User: How does this antibody Fv sit on its target, a bacterial polymer-forming cytoskeletal protein?

Target: MEGTIQTSQDLSIEKTGTVKADIKAASVTVSGALVGNVDSKGVVSITKTGRMVGDVKASRIIIQSGAQYKGSVITNASSAGKKSQQISRKPASVSKTKR

Starting design: VH: QVQLQQSGPGLVKPSGTLSLTCAVSGASDFSGGRWSWVRQSPGRGLEWIGGIRIEWPTKYSPSLKSRVTMSVDQPKNQFSLHLTSVTAADTAVYYCARMNYIGSYWGQGTLVTVSS VL: DIQLTQSPSSLSVSVGDRVTITCRASQASFFVGAWYQQKPGKAPKLLLYATDFLESGVPSRFSGSGSGTDFTLTISSLQPEDFATYYCQHYDDVYFFGGGTKVEIK

In silico complex, binder last:
């Protein structure tokens, strides 16, 4: 899926989904793969299975343990300072380390 | 479909200013993406010079930052590169490009030679 | 700043060979941004983005992989049209390119 996605509703990218698009939505949940920028009125949530590369404009970003994210973040509740985060790390106790 | 067309002189004297313009068609504005300049020479390969992303700070390559400026002319749908104090090391093919995480569009390239 | 070291700088290969090109980032990364193919006199052409996503219209013999600091582009069975120079690119606040790998006919 490519291009631009614009909706007034919540958007969810399921575990098996892969999206190459810039997104404008009420909220975005990423459990699959997303490459593109997100402009959300509300929350952007990257679940434990999610992989996202892109910049986020949102009221809040939630990155669960196990998610992979690279990009810059601007929230409407905070200044435009550097809040971009790269969060990767699963505890070594995760039983499957084969890739 | 976004198309990028370059213009500007292909010969610049040492210590002068290299100036190139990229006209954009097939897009209604400059939102979405980083509107960039890249150059390529045999000794340096591909080198990203800098880029403009609307509503974000303009970014320049650290090695060129002191000599480069870029601008957007939204009414004309154009963006431009200025590189000052050029030397023979700045001889290269210069490309404009729109780059983002989901793809890139490139201009046709302009060979710029720095020579007396 | 992230630096990309691309190897080898050149390859001499035959049609049908499996080709592997390596890109090493100076810092760990979840994604290397892109892989480009370039032929003489032409602008670079995007092959892969975000490490392992194939650009539309790119043949499936091209694949990408990697984690940490090491990333690869693989051509499973080289075709005559694949002789070109290949570049890796990392995208961040600034865009860095690898030094390129020239793939030549043996």
């Amino acid at each position: 899926m490519e291009g631009t996605i614009q909706t007034s509703q919540d958007l969810s990218i399921e575990k098996t989904g892969t999206v190459k698009a810039d997104i404008k939505a009420a909220s975005v949940t990423v459990s699959g793969a997303l490459v593109g920028n997100v402009d959300s009125k509300g929350v952007v949530s990257i679940t434990k299975t999610g992989r996202m590369v892109g910049d986020v404009k949102a009221s809040r970003i939630i990155i669960q343990s196990g998610a992979q994210y690279k990009g810059s973040v601007i929230t409407n509740a905070s200044s435009a300072g550097k809040k971009s985060q790269q969060i990767s790390r699963k505890p070594a106790s995760v039983s499957k380390t084969k890739r | 479909q976004v198309q990028l067309q370059q213009s500007g002189p292909g010969l610049v004297k040492p210590s002068g200013t290299l100036s190139l313009t990229c006209a954009v068609s097939g897009a209604s504005d400059f939102s979405g993406g980083r509107w960039s300049w890249v150059r390529q020479s045999p000794g340096r390969g591909l080198e990203w010079i800098g880029g403009i992303r609307i509503e974000w700070p303009t970014k320049y390559s650290p090695s060129l930052k002191s000599r480069v400026t870029m601008s957007v002319d939204q009414p004309k749908n154009q963006f431009s590169l200025h590189l000052t104090s050029v030397t023979a090391a700045d001889t290269a093919v210069y490309y404009c490009a729109r780059m983002n995480y989901i793809g890139s569009y490139w201009g046709q390239g302009t060979l710029v030679t720095v020579s007396s | 700043d992230i630096q990309l070291t691309q190897s080898p700088s050149s390859l001499s290969v035959s049609v049908g060979d499996r080709v592997t090109i390596t890109c090493r980032a100076s810092q760990a990364s979840f994604f290397v941004g892109a892989w480009y193919q370039q032929k003489p006199g032409k602008a670079p052409k995007l092959l892969l983005y975000a490490t392992d996503f194939l650009e539309s219209g790119v043949p499936s013999r091209f694949s990408g992989s990697g984690s940490g600091t090491d990333f690869t582009l693989t051509i499973s069975s080289l075709q005559p049209e694949d002789f070109a120079t290949y570049y890796c690119q990392h995208y961040d606040d600034v865009y860095f390119f690898g030094g390129g790998t020239k793939v030549e006919i043996k």

Model: It has no reliably predicted placement. All structures and binding outcomes here come from computational prediction, not measurement. Numbering runs sequentially along each chain, without an antibody scheme, and binder residues are marked heavy or light.

User: Are light S29I, F31G and E55D together favourable or unfavourable for binding?

Model: Neither; the prediction looks neutral. None of the new residues keeps a steady hold on the target, and the starting design remains the current lead.

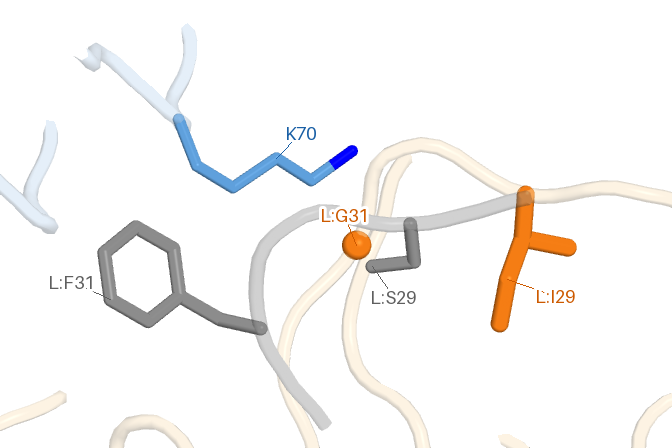
Light F31G and S29I near target Lys70, with old side chains gray (overlaid on the new pose), new ones orange and target residues blue. The close-ups each come from a single predicted structure, whose polar contacts are dashed; some don't hold up in repeat predictions, and the text doesn't count them.

User: What do heavy W56H and light F31L do to the interaction?

Model: They are predicted to loosen it. Both shrink an aromatic side chain, but with placement uncertain before and after, contacts cannot explain the loss.

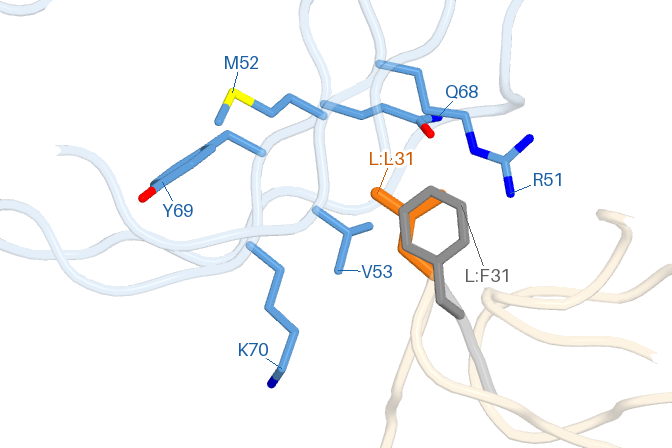
Light F31L with target Arg51, Val53, Gln68 and Lys70.

User: Do light F31Y and Y49W reduce binding?

Model: Yes, predicted binding falls. They add a hydroxyl in CDR-L1 and a larger ring in the framework, but no dependable pose emerges to show why that hurts.

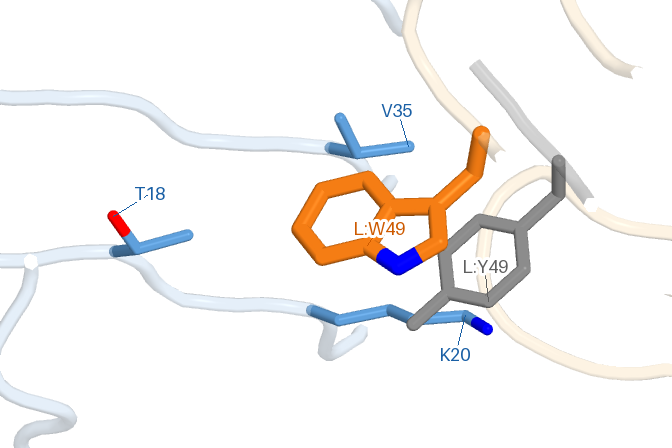
Light Y49W with target Thr18, Lys20 and Val35.

User: Are heavy E55R and light Y49R likely to strengthen binding?

Model: No, they are expected to weaken it. The added positive charge might suit this lysine-rich target poorly, though the placement is too uncertain to tell.

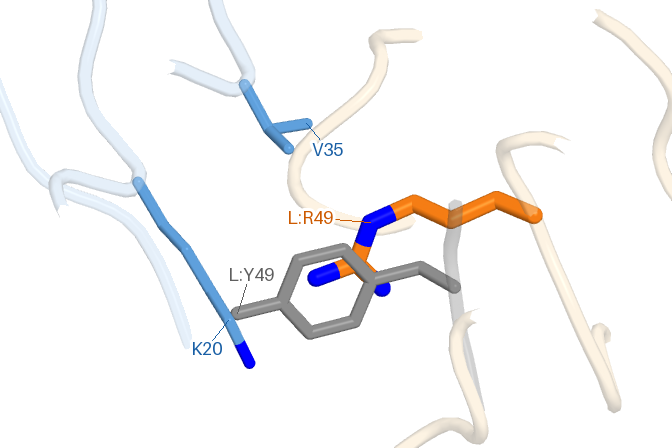
Light Y49R with target Lys20 and Val35.

User: State whether light F53N with Y91W is favourable or unfavourable.

Model: Neither; it is modelled as neutral. CDR-L2 loses a ring and CDR-L3 gets a larger one, while the antibody still finds no clear seat.

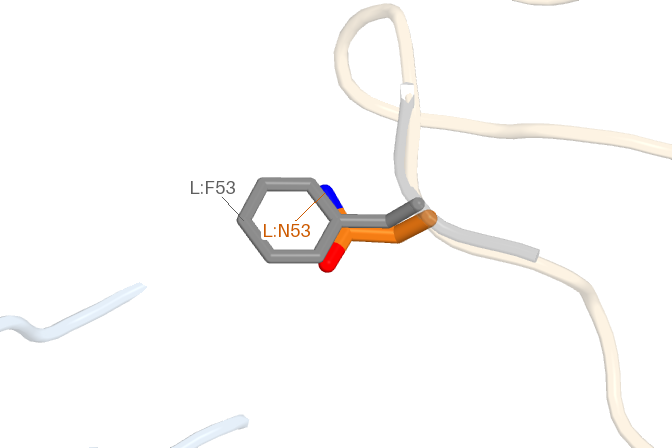
Light F53N, with the old binder overlaid on the new pose and no target residue close enough to draw.

User: Say what light V32A does to the interaction.

Model: Nothing notable; the predicted interaction holds. The smaller light Ala32 in CDR-L1 only grazes target Lys70.

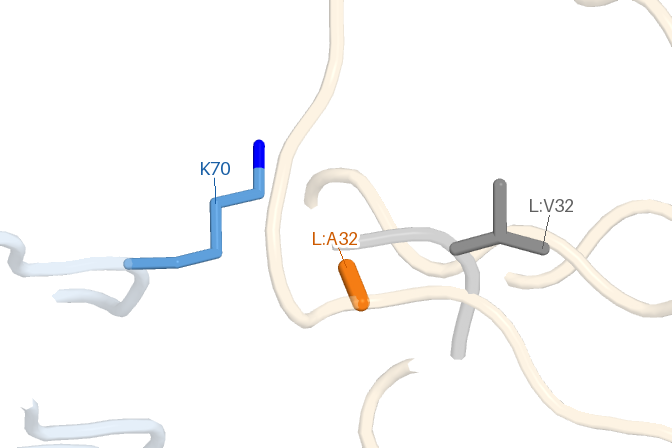
Light V32A near target Lys70, with the old binder overlaid on the new pose.

User: Does light Y91I reduce binding?

Model: No, computed binding holds. Exchanging this CDR-L3 ring for a branched aliphatic side chain leaves the placement unresolved.

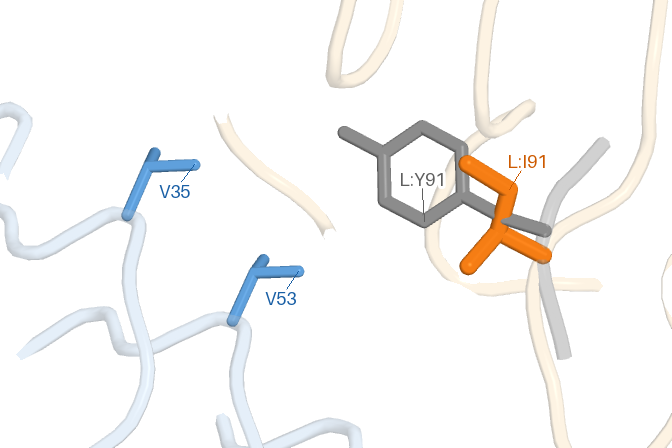
Light Y91I with target Val35 and Val53.

User: Are light Y49K and D92P likely to strengthen binding?

Model: No, the prediction is about neutral. Light Pro92 rests against target Val53 and Lys70, while light Lys49 finds no lasting partner. The starting design is still the current lead.

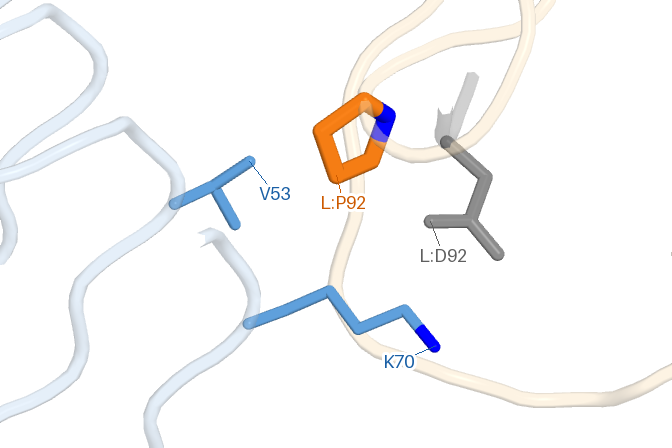
Light D92P with target Val53 and Lys70.

User: Are heavy Y101W and light F31Y favourable or unfavourable?

Model: Neither; they look neutral in the prediction. Both loop positions, in CDR-H3 and CDR-L1, stay aromatic, and the pose stays uncertain.

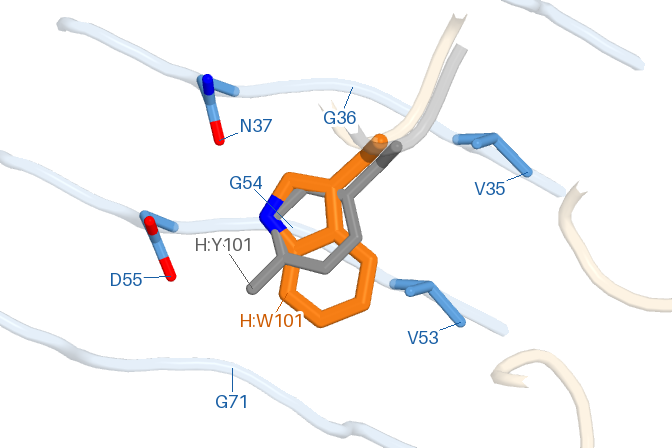
Heavy Y101W with target Val35, Asn37, Val53 and Asp55.

User: What do heavy W56F and I102V do to the interaction?

Model: They tighten the predicted interaction, and this mutant becomes the current lead. A defined pose appears, with heavy Phe56 in CDR-H2 lying against target Asp55, Val56, Ser72, Val73 and Ile74, and heavy Val102 in CDR-H3 against target Lys20. Phenylalanine may fit that partly hydrophobic strand surface better than bulky tryptophan, but the two mutations' effects cannot be separated.

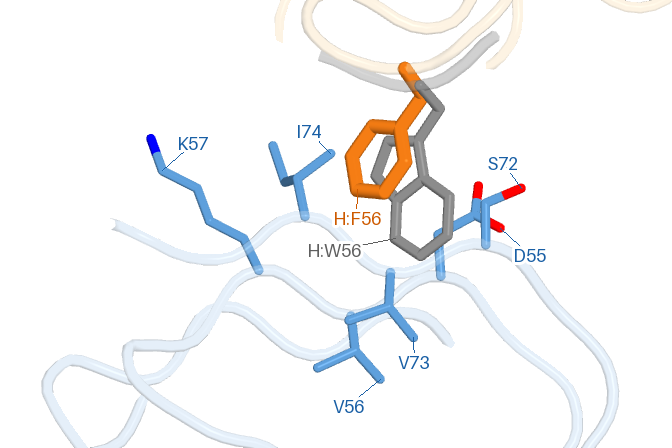
Heavy W56F with target Asp55, Val56, Ser72, Val73 and Ile74, the old binder overlaid on the new pose.

User: Do heavy R53N and light D93V reduce binding?

Model: Yes, they reduce modelled binding. In the current lead, heavy Arg53 leans on target Asn37 and forms a salt bridge with target Asp55, whereas light Asp93 has no stable contact. The mutant loses its defined pose, plausibly because short, neutral asparagine cannot keep that bridge.

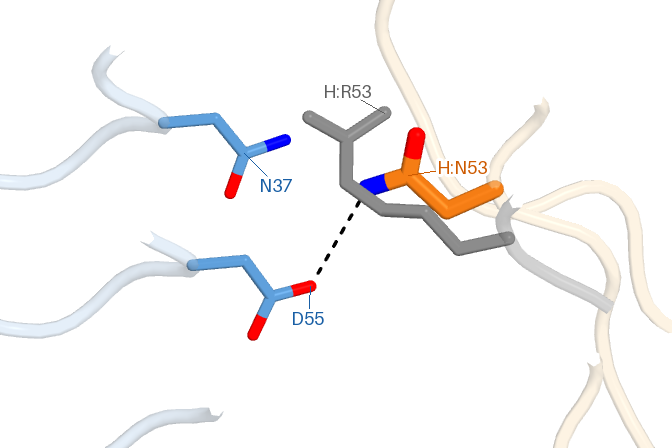
Heavy R53N with target Asn37 and Asp55.

User: Are heavy K59Y, heavy V102I and light E55D likely to strengthen binding?

Model: Yes, the prediction improves, making this the current lead. The restored heavy Ile102 meets target Ala21 and Val35, suitable nonpolar partners, where valine met target Lys20. Heavy Lys59 only brushed target Ser72, and its tyrosine replacement makes no consistent contact; nor does light position 55, before or after.

Elsewhere, heavy Tyr101 settles against target Asp55 and light Phe53 against target Val35, while light Phe30 leaves target Val53. No single mutation can take the credit.

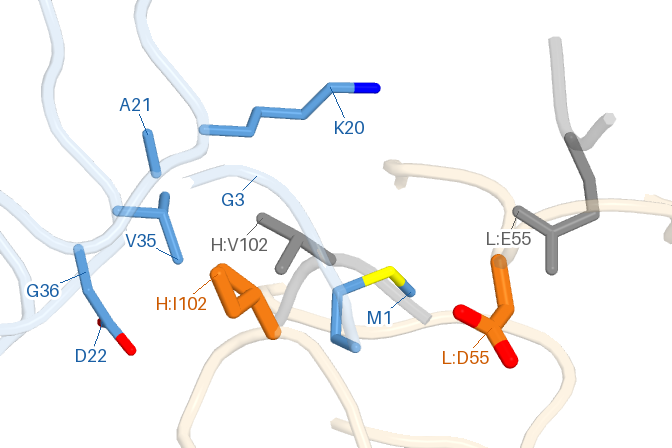
Heavy V102I and light E55D with target Lys20, Ala21, Asp22 and Val35.

User: State whether light V32A with D93V is favourable or unfavourable.

Model: Favourable, by prediction, and both join the current lead. Light Asp93 only skimmed target Ser72, but valine fits against target Gly71 and Ser72. Light Ala32 gives up most of valine's contact with target Lys70. Light Phe30 regains target Val53 and light Phe31 reaches target Ala33 and Val35, though heavy Arg53 leaves target Asn37.

Alanine may let the neighbouring rings approach, yet it was neutral alone in the starting design, so the gain may depend on light Val93 or the changed background.

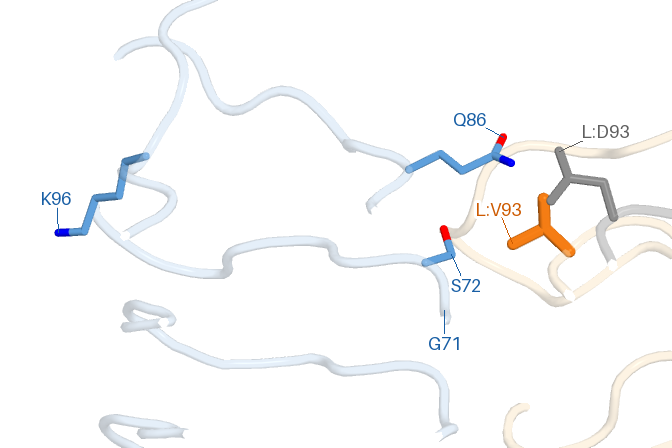
Light D93V with target Gly71 and Ser72.

User: Say what heavy N100L with light F31Y and F53L does to the interaction.

Model: It greatly loosens the modelled interaction. Light Phe31 covered target Ala33, Val35, Arg51 and Val53; tyrosine keeps only the last, perhaps because its hydroxyl suits that largely nonpolar patch poorly. Light Leu53 retains target Thr18 but loses Lys20. Heavy Leu100 presses on target Asn37, which asparagine only grazed.

The pose shifts, costing heavy Phe56 its contact with target Val56 and Val73, and light Phe30 its contact with target Val53. New salt bridges, light Asp52 to target Arg51 and light Asp55 to target Lys20, evidently do not compensate. Any of the three mutations could contribute.

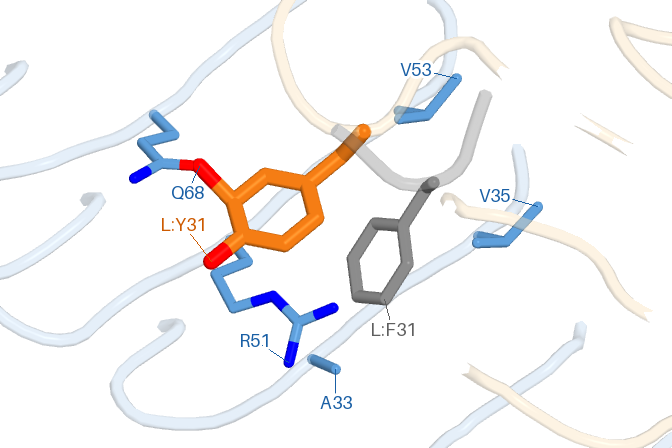
Light F31Y with target Ala33, Val35, Arg51 and Val53.

User: Do heavy R53L and light D92E reduce binding?

Model: Yes, predicted binding drops sharply. Heavy Leu53 still touches target Asp55 but cannot pair with its charge as arginine did. Light Glu92 forms a salt bridge with target Lys70, where aspartate simply packed, and light Val93 loses target Gly71. Placing a hydrocarbon beside the target's carboxylate is a plausible cause, though it is not isolated.

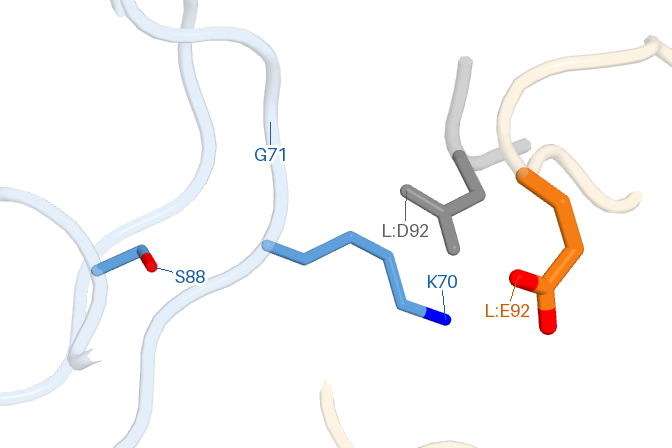
Light D92E with target Lys70 and Gly71.

User: Is heavy R53L with light F30L and F31W likely to strengthen binding?

Model: No, it is expected to weaken it greatly. The bridge to target Asp55 again disappears. Light Leu30 keeps target Arg51, Val53 and Gln68, but loses phenylalanine's contacts with target Tyr69 and Lys70, including a backbone hydrogen bond to the latter. Light Trp31 loses target Arg51, the pose moves, and light Val93 leaves target Gly71. Both lost charge pairing and altered ring packing may matter.

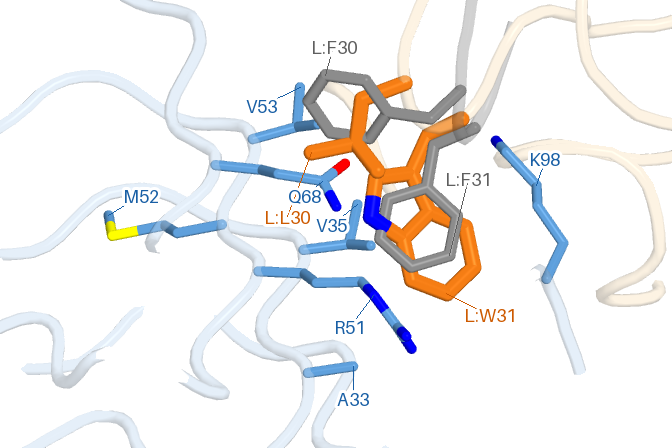
Light F30L and F31W with target Ala33, Val35, Arg51, Val53 and Gln68.

User: Is light F53T favourable or unfavourable?

Model: Favourable in the prediction, so this mutant becomes the current lead. Light Phe53 in CDR-L2 lay against target Thr18 and Lys20; threonine instead hydrogen-bonds to that lysine, suggesting that a small hydroxyl side chain suits this polar edge. Size alone may not suffice, since mutants with asparagine or leucine here, alongside other changes, bring no gain.

Light Ala28 also gains a backbone hydrogen bond to target Lys70 as light Ser29 loses its own hydrogen bond there, and light Ala32 nestles against target Val53 and Lys70.

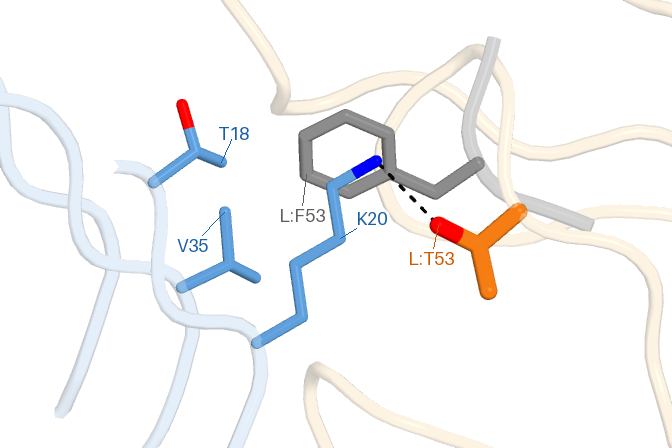
Light F53T with target Thr18, Lys20 and Val35.

User: What do heavy F30Y and light S29A do to the interaction?

Model: They loosen the computed interaction, so the current lead stays. Heavy position 30 has no persistent contact with either ring. Light Ala29 loses serine's faint touch on target Lys70, while heavy Arg53 regains target Asn37. These small changes do not clearly explain the decline.

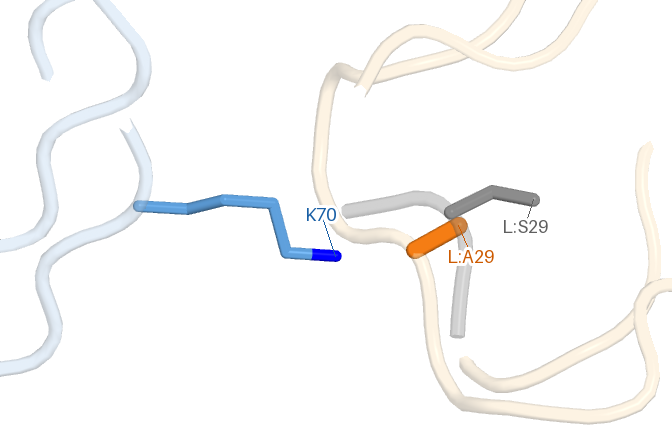
Light S29A with target Lys70.

User: Which design is best overall?

Model: The one carrying heavy W56F and K59Y with light V32A, F53T, E55D and D93V; heavy position 102 is back to isoleucine. It is predicted to bind far better than the start, with a confidently modelled interface.

Its sequence: VH: QVQLQQSGPGLVKPSGTLSLTCAVSGASDFSGGRWSWVRQSPGRGLEWIGGIRIEFPTYYSPSLKSRVTMSVDQPKNQFSLHLTSVTAADTAVYYCARMNYIGSYWGQGTLVTVSS VL: DIQLTQSPSSLSVSVGDRVTITCRASQASFFAGAWYQQKPGKAPKLLLYATDTLDSGVPSRFSGSGSGTDFTLTISSLQPEDFATYYCQHYDVVYFFGGGTKVEIK

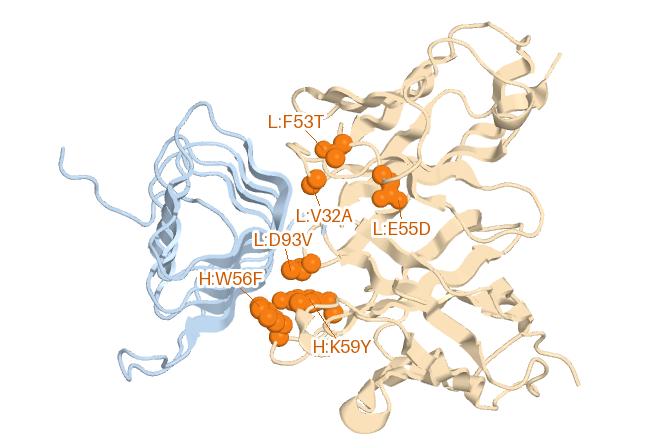
The whole final complex, with the target pale blue, the binder pale orange and side chains that differ from the start as orange spheres.

User: What does this target want from a binder?

Model: The predictions favour nonpolar packing across its strands, bordered by matched polar groups. Heavy Phe56 covers target Val56 and Ile74. Light Phe30, Phe31 and Tyr91, with heavy Ile102, cover the patch around target Val35 and Val53. Small light Ala32 fits alongside, and light Val93 meets target Gly71 and Ser72.

Target Asp55 takes salt bridges from heavy Arg34 and Arg53 and a hydrogen bond from heavy Tyr101. Target Lys57 pairs with heavy Glu55, and target Lys20 with light Asp52 and the hydroxyl of light Thr53, the only improvement isolated by a single mutation. In this design, heavy Tyr59 also hydrogen-bonds to target Ser72.

The predictions disfavour removing the positive charge of heavy Arg53 or replacing light Phe30 and Phe31 once they are seated, although that evidence comes from combined mutations. New salt bridges elsewhere do not appear to make up for those losses.